# Side-chain changes in a minibinder against a YdhG-like protein

The site on this target, a YdhG-like domain-containing protein from Bacteroidota, posed a mixed chemical problem. Aromatic and methionine side chains on its strands lay beside loops rich in lysine and arginine, so a binder had to cover a greasy surface while accommodating positive charge next to it. All structures and outcomes here were computed, not measured in an assay.

Target sequence: MLNPLESFYFGKEEPIRSCLLTLRELILKQNSRMTAEWKYGMPFFYFKGKMYCYLWIHKKHGHPYIGIANGNKLDHPALLAEKRARMKILLIDPNKDLEVEMIENILQQALNL

Starting minibinder, 63 residues: MTDKEKKELLIAFEDILAEVKDFKNPEKVFESIKKEFMSSDKEIIKLLDFIEDIFYDLGLIDK

Folding the sequences together gives this model.
């Protein structure tokens, strides 16, 4: 029997499932103290006891994204606020090769927020 | 606001979120949360902003 977090990932169709699993691994790789939790109906990641980022599916695009909890403190051309007050998102096209260097650059900058 | 009060706000948020899928008007539920907990305390404002962004991401409100 799968916990809610595993059920979230395995409940997705390809290529979205594999994309989300890879993004999870990239996020966890940024620091050994990063933890994953099921919070607010979403996969959330915590660093030093604080909300760091989360994974979700964009309603309009149907694409995975990484949500940066304190994204308003980070300027990067790939980050979108849309109508959010504080968080920003990085949209990921699951049909293309991941831009790992760019993604990790944003994730590393977010560790300092 | 004390650490206890922050924890109580987060617990209330999680309880409301668990029920909001059954509510007819989740936007009205969210506005009630904001009114009840509205404060000039910067940490509360940040927490309310976080709650609002989560509701937006989940599709429960349309800003």
């Amino acid at each position: 029997m799968l916990n809610p977090l595993e059920s979230f990932y395995f409940g997705k169709e390809e290529p979205i499932r594999s994309c989300l699993l890879t993004l999870r691994e990239l996020i966890l790789k940024q620091n050994s103290r990063m933890t994953a939790e099921w919070k607010y109906g979403m996969p959330f990641f915590y660093f030093k006891g604080k909300m760091y980022c989360y994974l979700w599916i964009h309603k309009k695009h149907g694409h995975p994204y990484i949500g940066i909890a304190n994204g308003n403190k980070l300027d990067h051309p790939a980050l979108l606020a849309e109508k959010r007050a504080r968080m920003k998102i990085l949209l990921i096209d699951p049909n293309k090769d991941l831009e790992v260097e760019m993604i990790e650059n944003i994730l590393q900058q977010a560790l300092n927020l | 606001m004390t650490d206890k009060e922050k924890k109580e706000l987060l617990i209330a948020f999680e309880d409301i979120l668990a029920e909001v899928k059954d509510f007819k008007n989740p936007e009205k539920v969210f506005e009630s949360i904001k009114k009840e907990f509205m404060s000039s305390d910067k940490e509360i404002i940040k927490l309310l902003d976080f709650i609002e962004d989560i509701f937006y991401d989940l599709g429960l409100i349309d800003k």

The binder's third helix ran across the strands and the target's K83 to M87 loop, while its first helix met target K39 and Y40. Each variant was made from, and compared with, the baseline, meaning the best design up to that point. Mutated positions always refer to the binder.

Variant 1. When Y to Q at position 56 was introduced, the predicted verdict for binding was impairment. The tyrosine, in the third helix, had rested against target K83 and R84, and with glutamine the binder could not be placed reliably. A broad ring probably suited those long side chains better than a flexible amide.

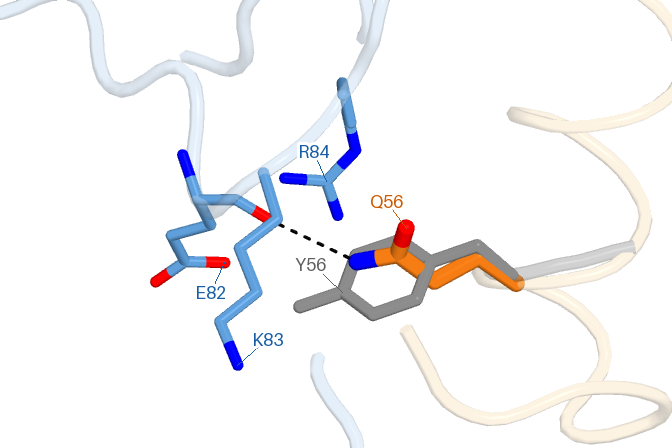
Y to Q at position 56 with target E82, K83 and R84, showing the old side chain in gray, the new one in orange and target residues in blue. The close-ups each come from a single predicted structure, whose polar contacts are dashed; the text counts only contacts that most of the models share.

Variant 2. With K to M at position 46 and F to W at position 50, predicted binding held about steady. Methionine kept the contact with target R86 and removed a positive charge near target K73. Tryptophan exchanged target Y40 and F44 for A69 and R86, hydrogen bonding to the A69 backbone, while binder F13 and L17 left Y40. Gains and losses may have cancelled, and neither mutation was kept.

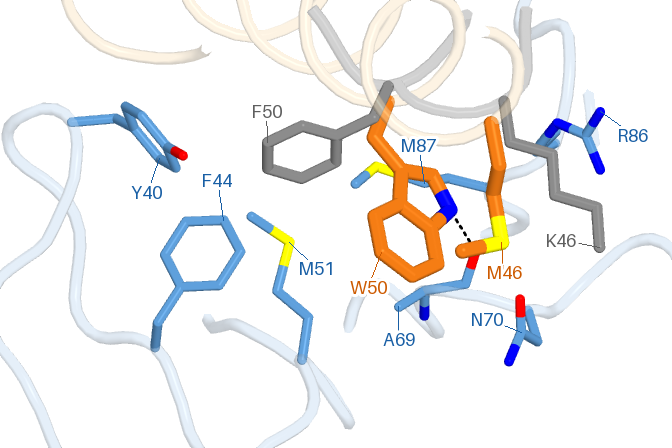
K to M at position 46 and F to W at position 50, with target residues including Y40, M51, A69, R86 and M87.

Variant 3. K to Q at position 46 in the binder was expected to lower affinity for the target. Lysine had lain against target R86, and glutamine gave no dependable bound arrangement. Removing the like charge near target K73 was apparently not enough to help.

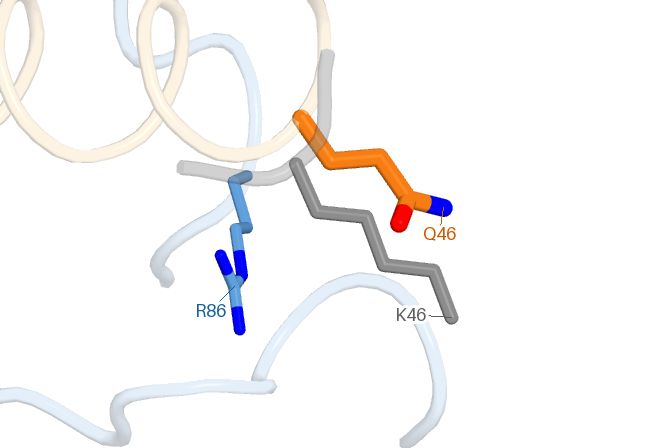
K to Q at position 46 beside target R86.

Variant 4. For modelled binding to the target, D to Y at position 53 was harmful. This third-helix aspartate had hydrogen bonded to the backbones of target A85, R86 and M87, and the variant's placement was uncertain. A compact carboxylate can accept bonds from several backbone amides at once, which a bulky tyrosine presumably could not reproduce.

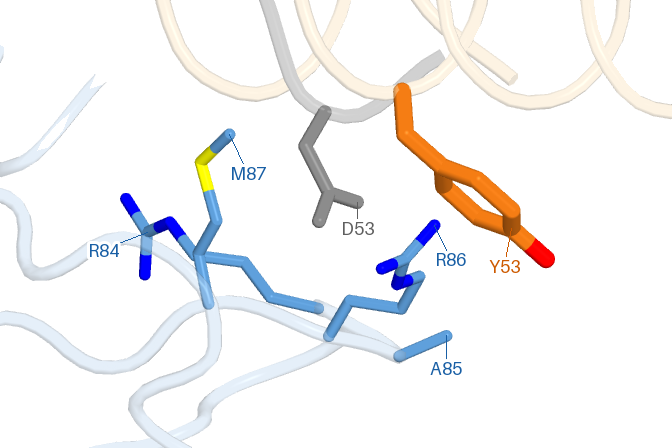
D to Y at position 53 with target R84, A85, R86 and M87.

Variant 5. When K to R at position 21 and K to R at position 63 were introduced, the computed verdict for binding was improvement. Both lay in loops. Position 21 went from no stable contact to grazing target Y40, G41 and W56, while position 63 kept only its backbone's hydrogen bond to target K83. Target Y40 gained contacts with binder E14, A18 and I54 but lost F13, and E14 gave up its salt bridge to target K39. Neither mutation could be credited alone, and both entered the baseline.

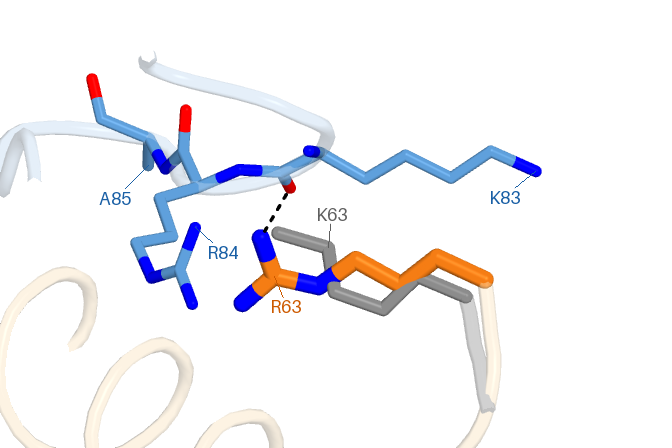
K to R at position 63 with target K83, R84 and A85.

Variant 6. With I to V at position 51, predicted binding weakened. Neither side chain made a lasting contact with the target from this third-helix position, so the contacts did not explain the result.

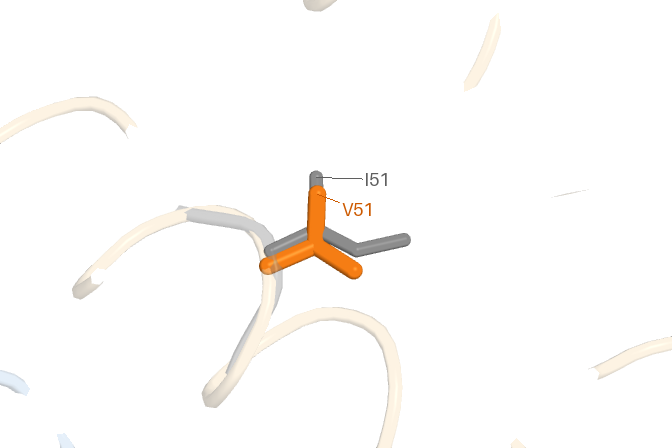
I to V at position 51, with no target residue near enough to draw.

Variant 7. I to M at position 45 in the binder was expected to leave affinity roughly intact. Isoleucine had only brushed target R86, and methionine found no regular partner, suggesting that this third-helix position contributed little to the interface. The baseline kept isoleucine.

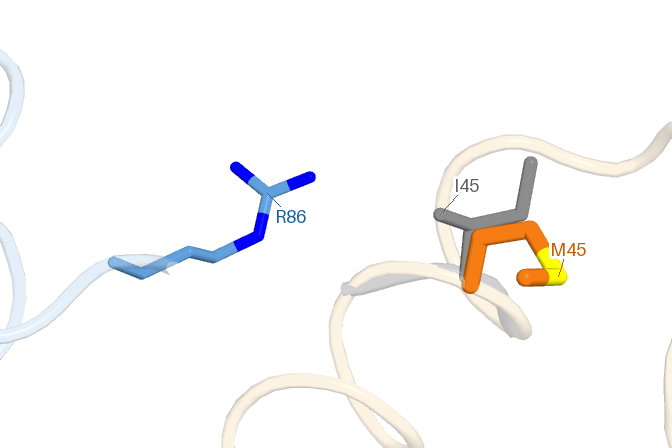
I to M at position 45 near target R86.

Variant 8. For predicted binding to the target, L to H at position 47 was beneficial. Neither residue consistently touched the target from this point on the third helix, and elsewhere binder E14 lost its hydrogen bond and packing with target Y40. The contacts did not account for the gain, which may have been an indirect effect on the binder's own helices. H47 was carried forward.

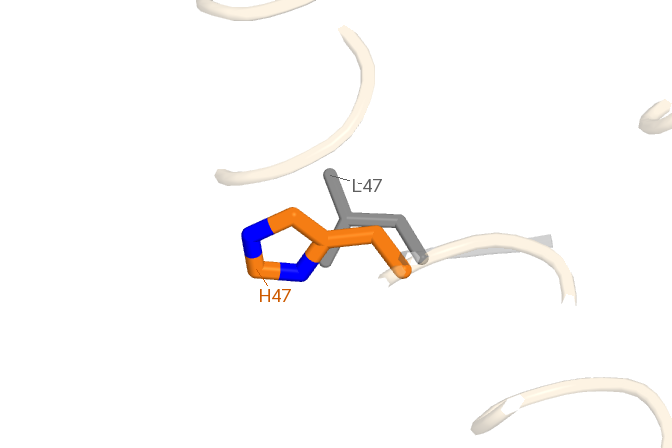
L to H at position 47, with no target residue close enough to show.

Variant 9. When A to E at position 18 was introduced, the modelled verdict for binding was impairment. This first-helix alanine had nestled against target K39 and Y40 and made a backbone-to-backbone hydrogen bond with Y40. Glutamate kept only the Y40 packing, although binder E14 regained its salt bridge to K39. A small side chain probably let the two backbones approach more closely.

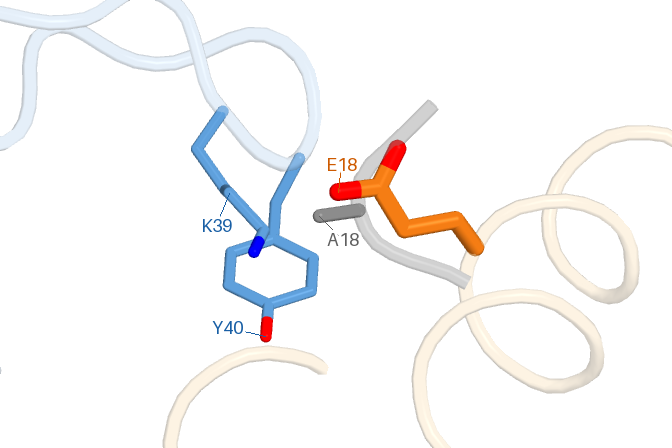
A to E at position 18 with target K39 and Y40.

Variant 10. With E to D at position 14 and A to E at position 18, computed binding weakened. Where E14 had only skimmed target Y40, D14 packed against it and formed a hydrogen bond. E18 bonded to the Y40 backbone, but alanine's backbone-to-backbone bond and its contact with target K39 were gone. The new polar contacts apparently did not replace that close fit.

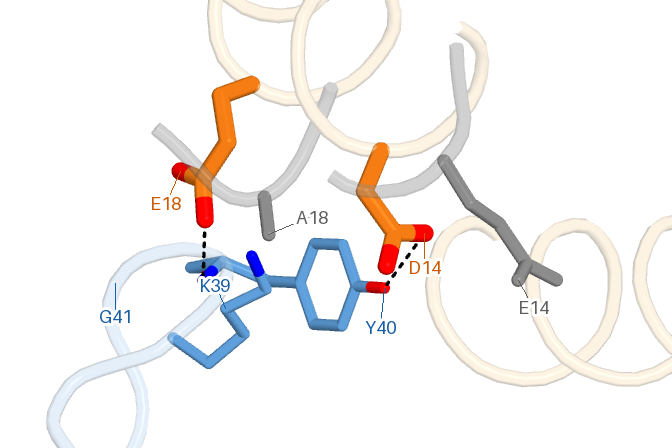
E to D at position 14 and A to E at position 18, with target K39, Y40 and G41.

Variant 11. E to D at position 14 alone was expected to lower affinity for the target. Aspartate again turned a glancing contact with target Y40 into packing and a hydrogen bond, but binder A18 lost its backbone bond to Y40. That loss was shared with the previous two variants, suggesting that the backbone pairing mattered more than an added side-chain bond.

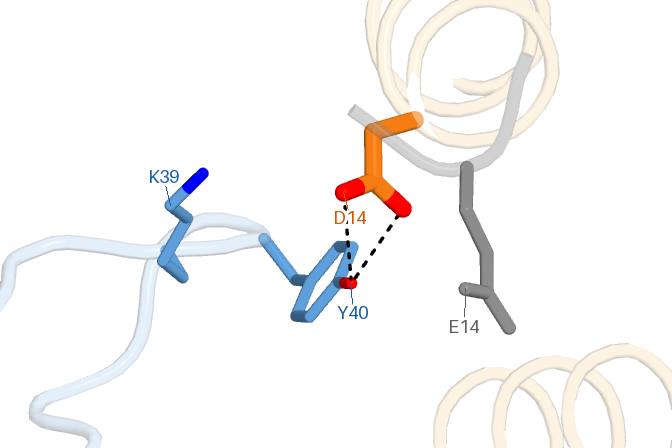
E to D at position 14 with target K39 and Y40.

Variant 12. For computed binding to the target, K to I at position 46 was harmful. Both residues lay against target R86, so the contacts offered no explanation. With glutamine also unfavorable, the position may have preferred the long, unbranched chain of lysine or methionine, though methionine was never tested alone.

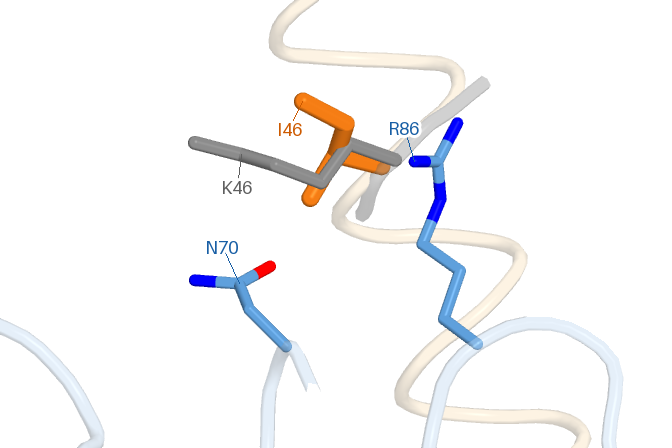
K to I at position 46 with target N70 and R86.

Variant 13. When D to F at position 57 was introduced, the predicted verdict for binding was severe impairment. This third-helix aspartate had hydrogen bonded to target Y54 and Y65, formed a salt bridge with target R84, and bonded through its backbone to target W56. Phenylalanine yielded no trustworthy complex. Either the added bulk or the lost polar contacts could have been responsible, and this variant alone could not distinguish them.

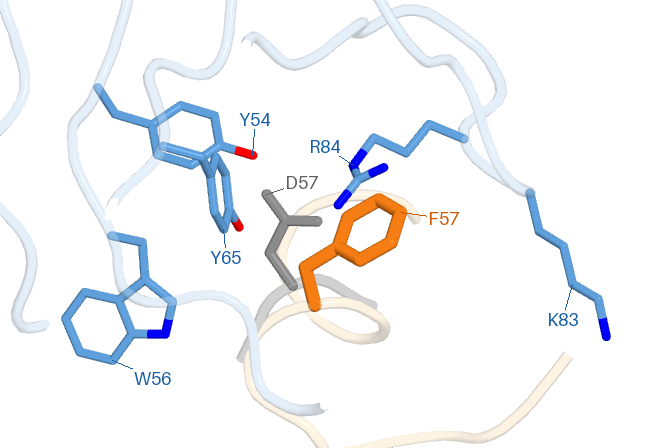
D to F at position 57 with target Y54, W56, Y65, K83 and R84.

Variant 14. With D to P at position 49, modelled binding weakened sharply. Aspartate had sat against target A85 and R86 and formed a salt bridge with the arginine, whereas the proline variant could not be positioned with confidence. Proline removes the charge and also tends to disrupt a helix, so both effects may have contributed.

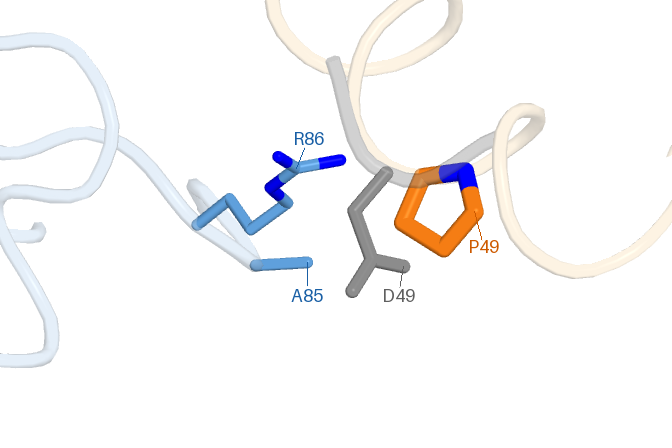
D to P at position 49 with target A85 and R86.

Variant 15. E to D at position 14 together with F to K at position 50 was expected to lower affinity. Lysine kept phenylalanine's contacts with target R86 and M87 but traded packing on A69 for a hydrogen bond to N70. D14 again bonded to target Y40, while binder A18 lost its hold on that residue. Because D14 had been unfavorable alone, the lysine's share of the decline was unclear.

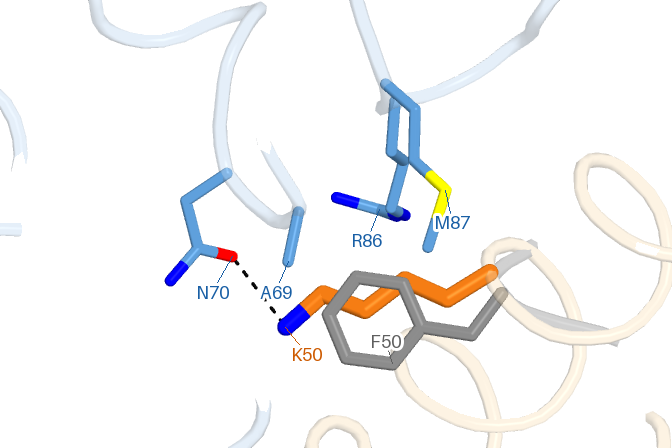
F to K at position 50 with target A69, N70, R86 and M87.

Variant 16. For predicted binding to the target, D to A at position 57 was beneficial. Alanine gave up the hydrogen bonds to target Y54 and Y65 and the salt bridge to R84, but kept the Y54 packing and the backbone bond to target W56. Binder I54 also reached target M51. Stripping water from a carboxylate among these rings may have cost more than its bonds repaid, and phenylalanine had probably been too large. A57 joined the baseline.

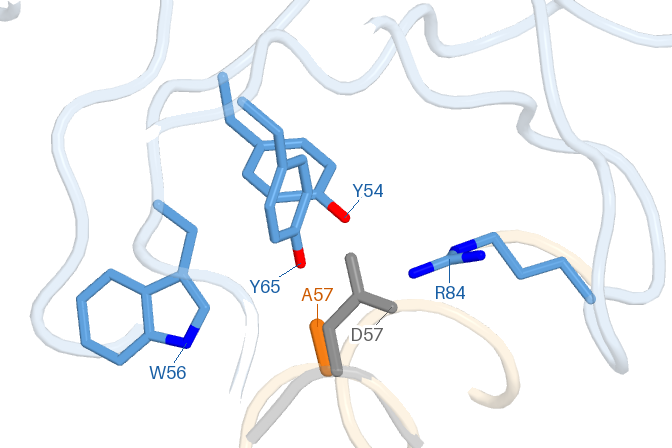
D to A at position 57 with target Y54, W56, Y65 and R84.

Variant 17. When A to E at position 18 and Y to W at position 56 were introduced, the computed verdict for binding was severe impairment. Alanine had fitted against target K39 and Y40, and tyrosine against target K83 and R84, but no reliable complex emerged after the change. E18 had already been unfavorable in an earlier baseline. The larger ring may have added to the damage, though its effect was not isolated.

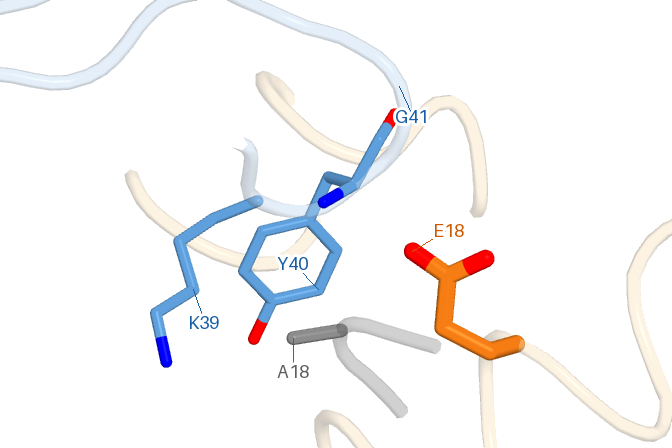
A to E at position 18, laid onto the earlier design's pose, with target K39, Y40 and G41.

Variant 18. With I to V at position 51, now in the updated baseline, predicted binding weakened again. Isoleucine had lightly touched target Y40, whereas valine had no stable contact. New contacts from binder R21 to target Y40 and G41 did not compensate. Since valine was also unfavorable when isoleucine had no target partner, the extra carbon may have supported the binder's own packing.

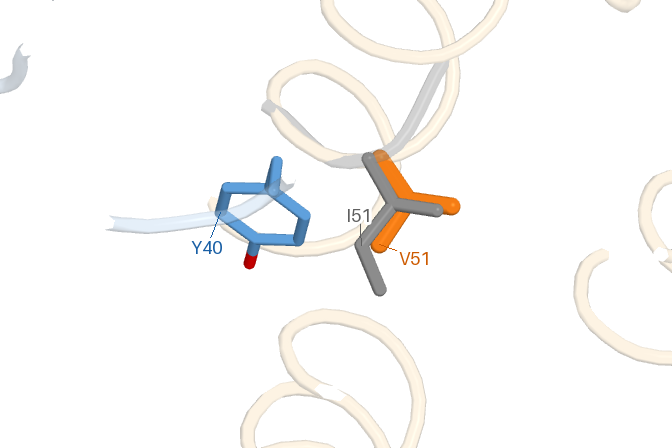
I to V at position 51 near target Y40.

The best design overall was variant 16, which was predicted to bind far better than the start and had a confidently modelled interface. It carried K to R at positions 21 and 63, L to H at position 47, and D to A at position 57.

Final sequence: MTDKEKKELLIAFEDILAEVRDFKNPEKVFESIKKEFMSSDKEIIKHLDFIEDIFYALGLIDR

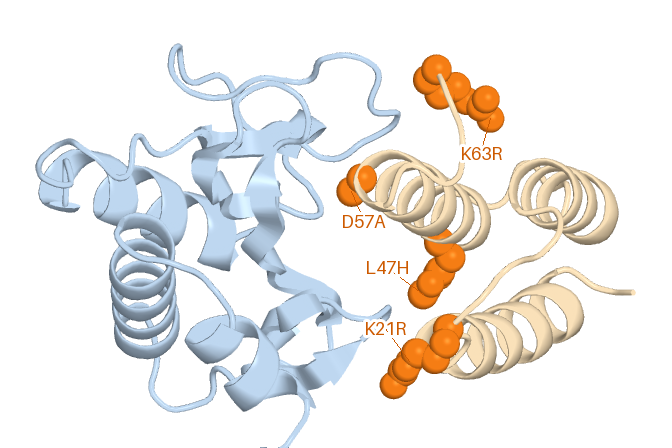
The whole final complex, with the target in pale blue, the binder in pale orange and side chains that differ from the start as orange spheres.

The predictions favored a third helix that met the target's basic loop with aspartates: binder D49 paired with target R86, and binder D53 held the backbone of A85 to M87. Binder Y56 lay against target K83 and R84, and lysine at position 46 did better than glutamine or isoleucine. Hydrophobic binder residues F50, I54 and L58 covered the target's methionines and aromatic rings, although the latter two were never varied.

Small side chains were favored where the binder's backbone bonded to the target, with alanine at position 18 against target Y40 and at position 57 against target Y54 and W56. Binder I51, H47 and the R21 and R63 pair were also preferred, for reasons the contacts left unclear. The predictions argued against aromatic bulk at positions 53 and 57, proline at 49, glutamine at 56, and either aspartate at 14 or glutamate at 18, each of which cost the backbone pairing with target Y40.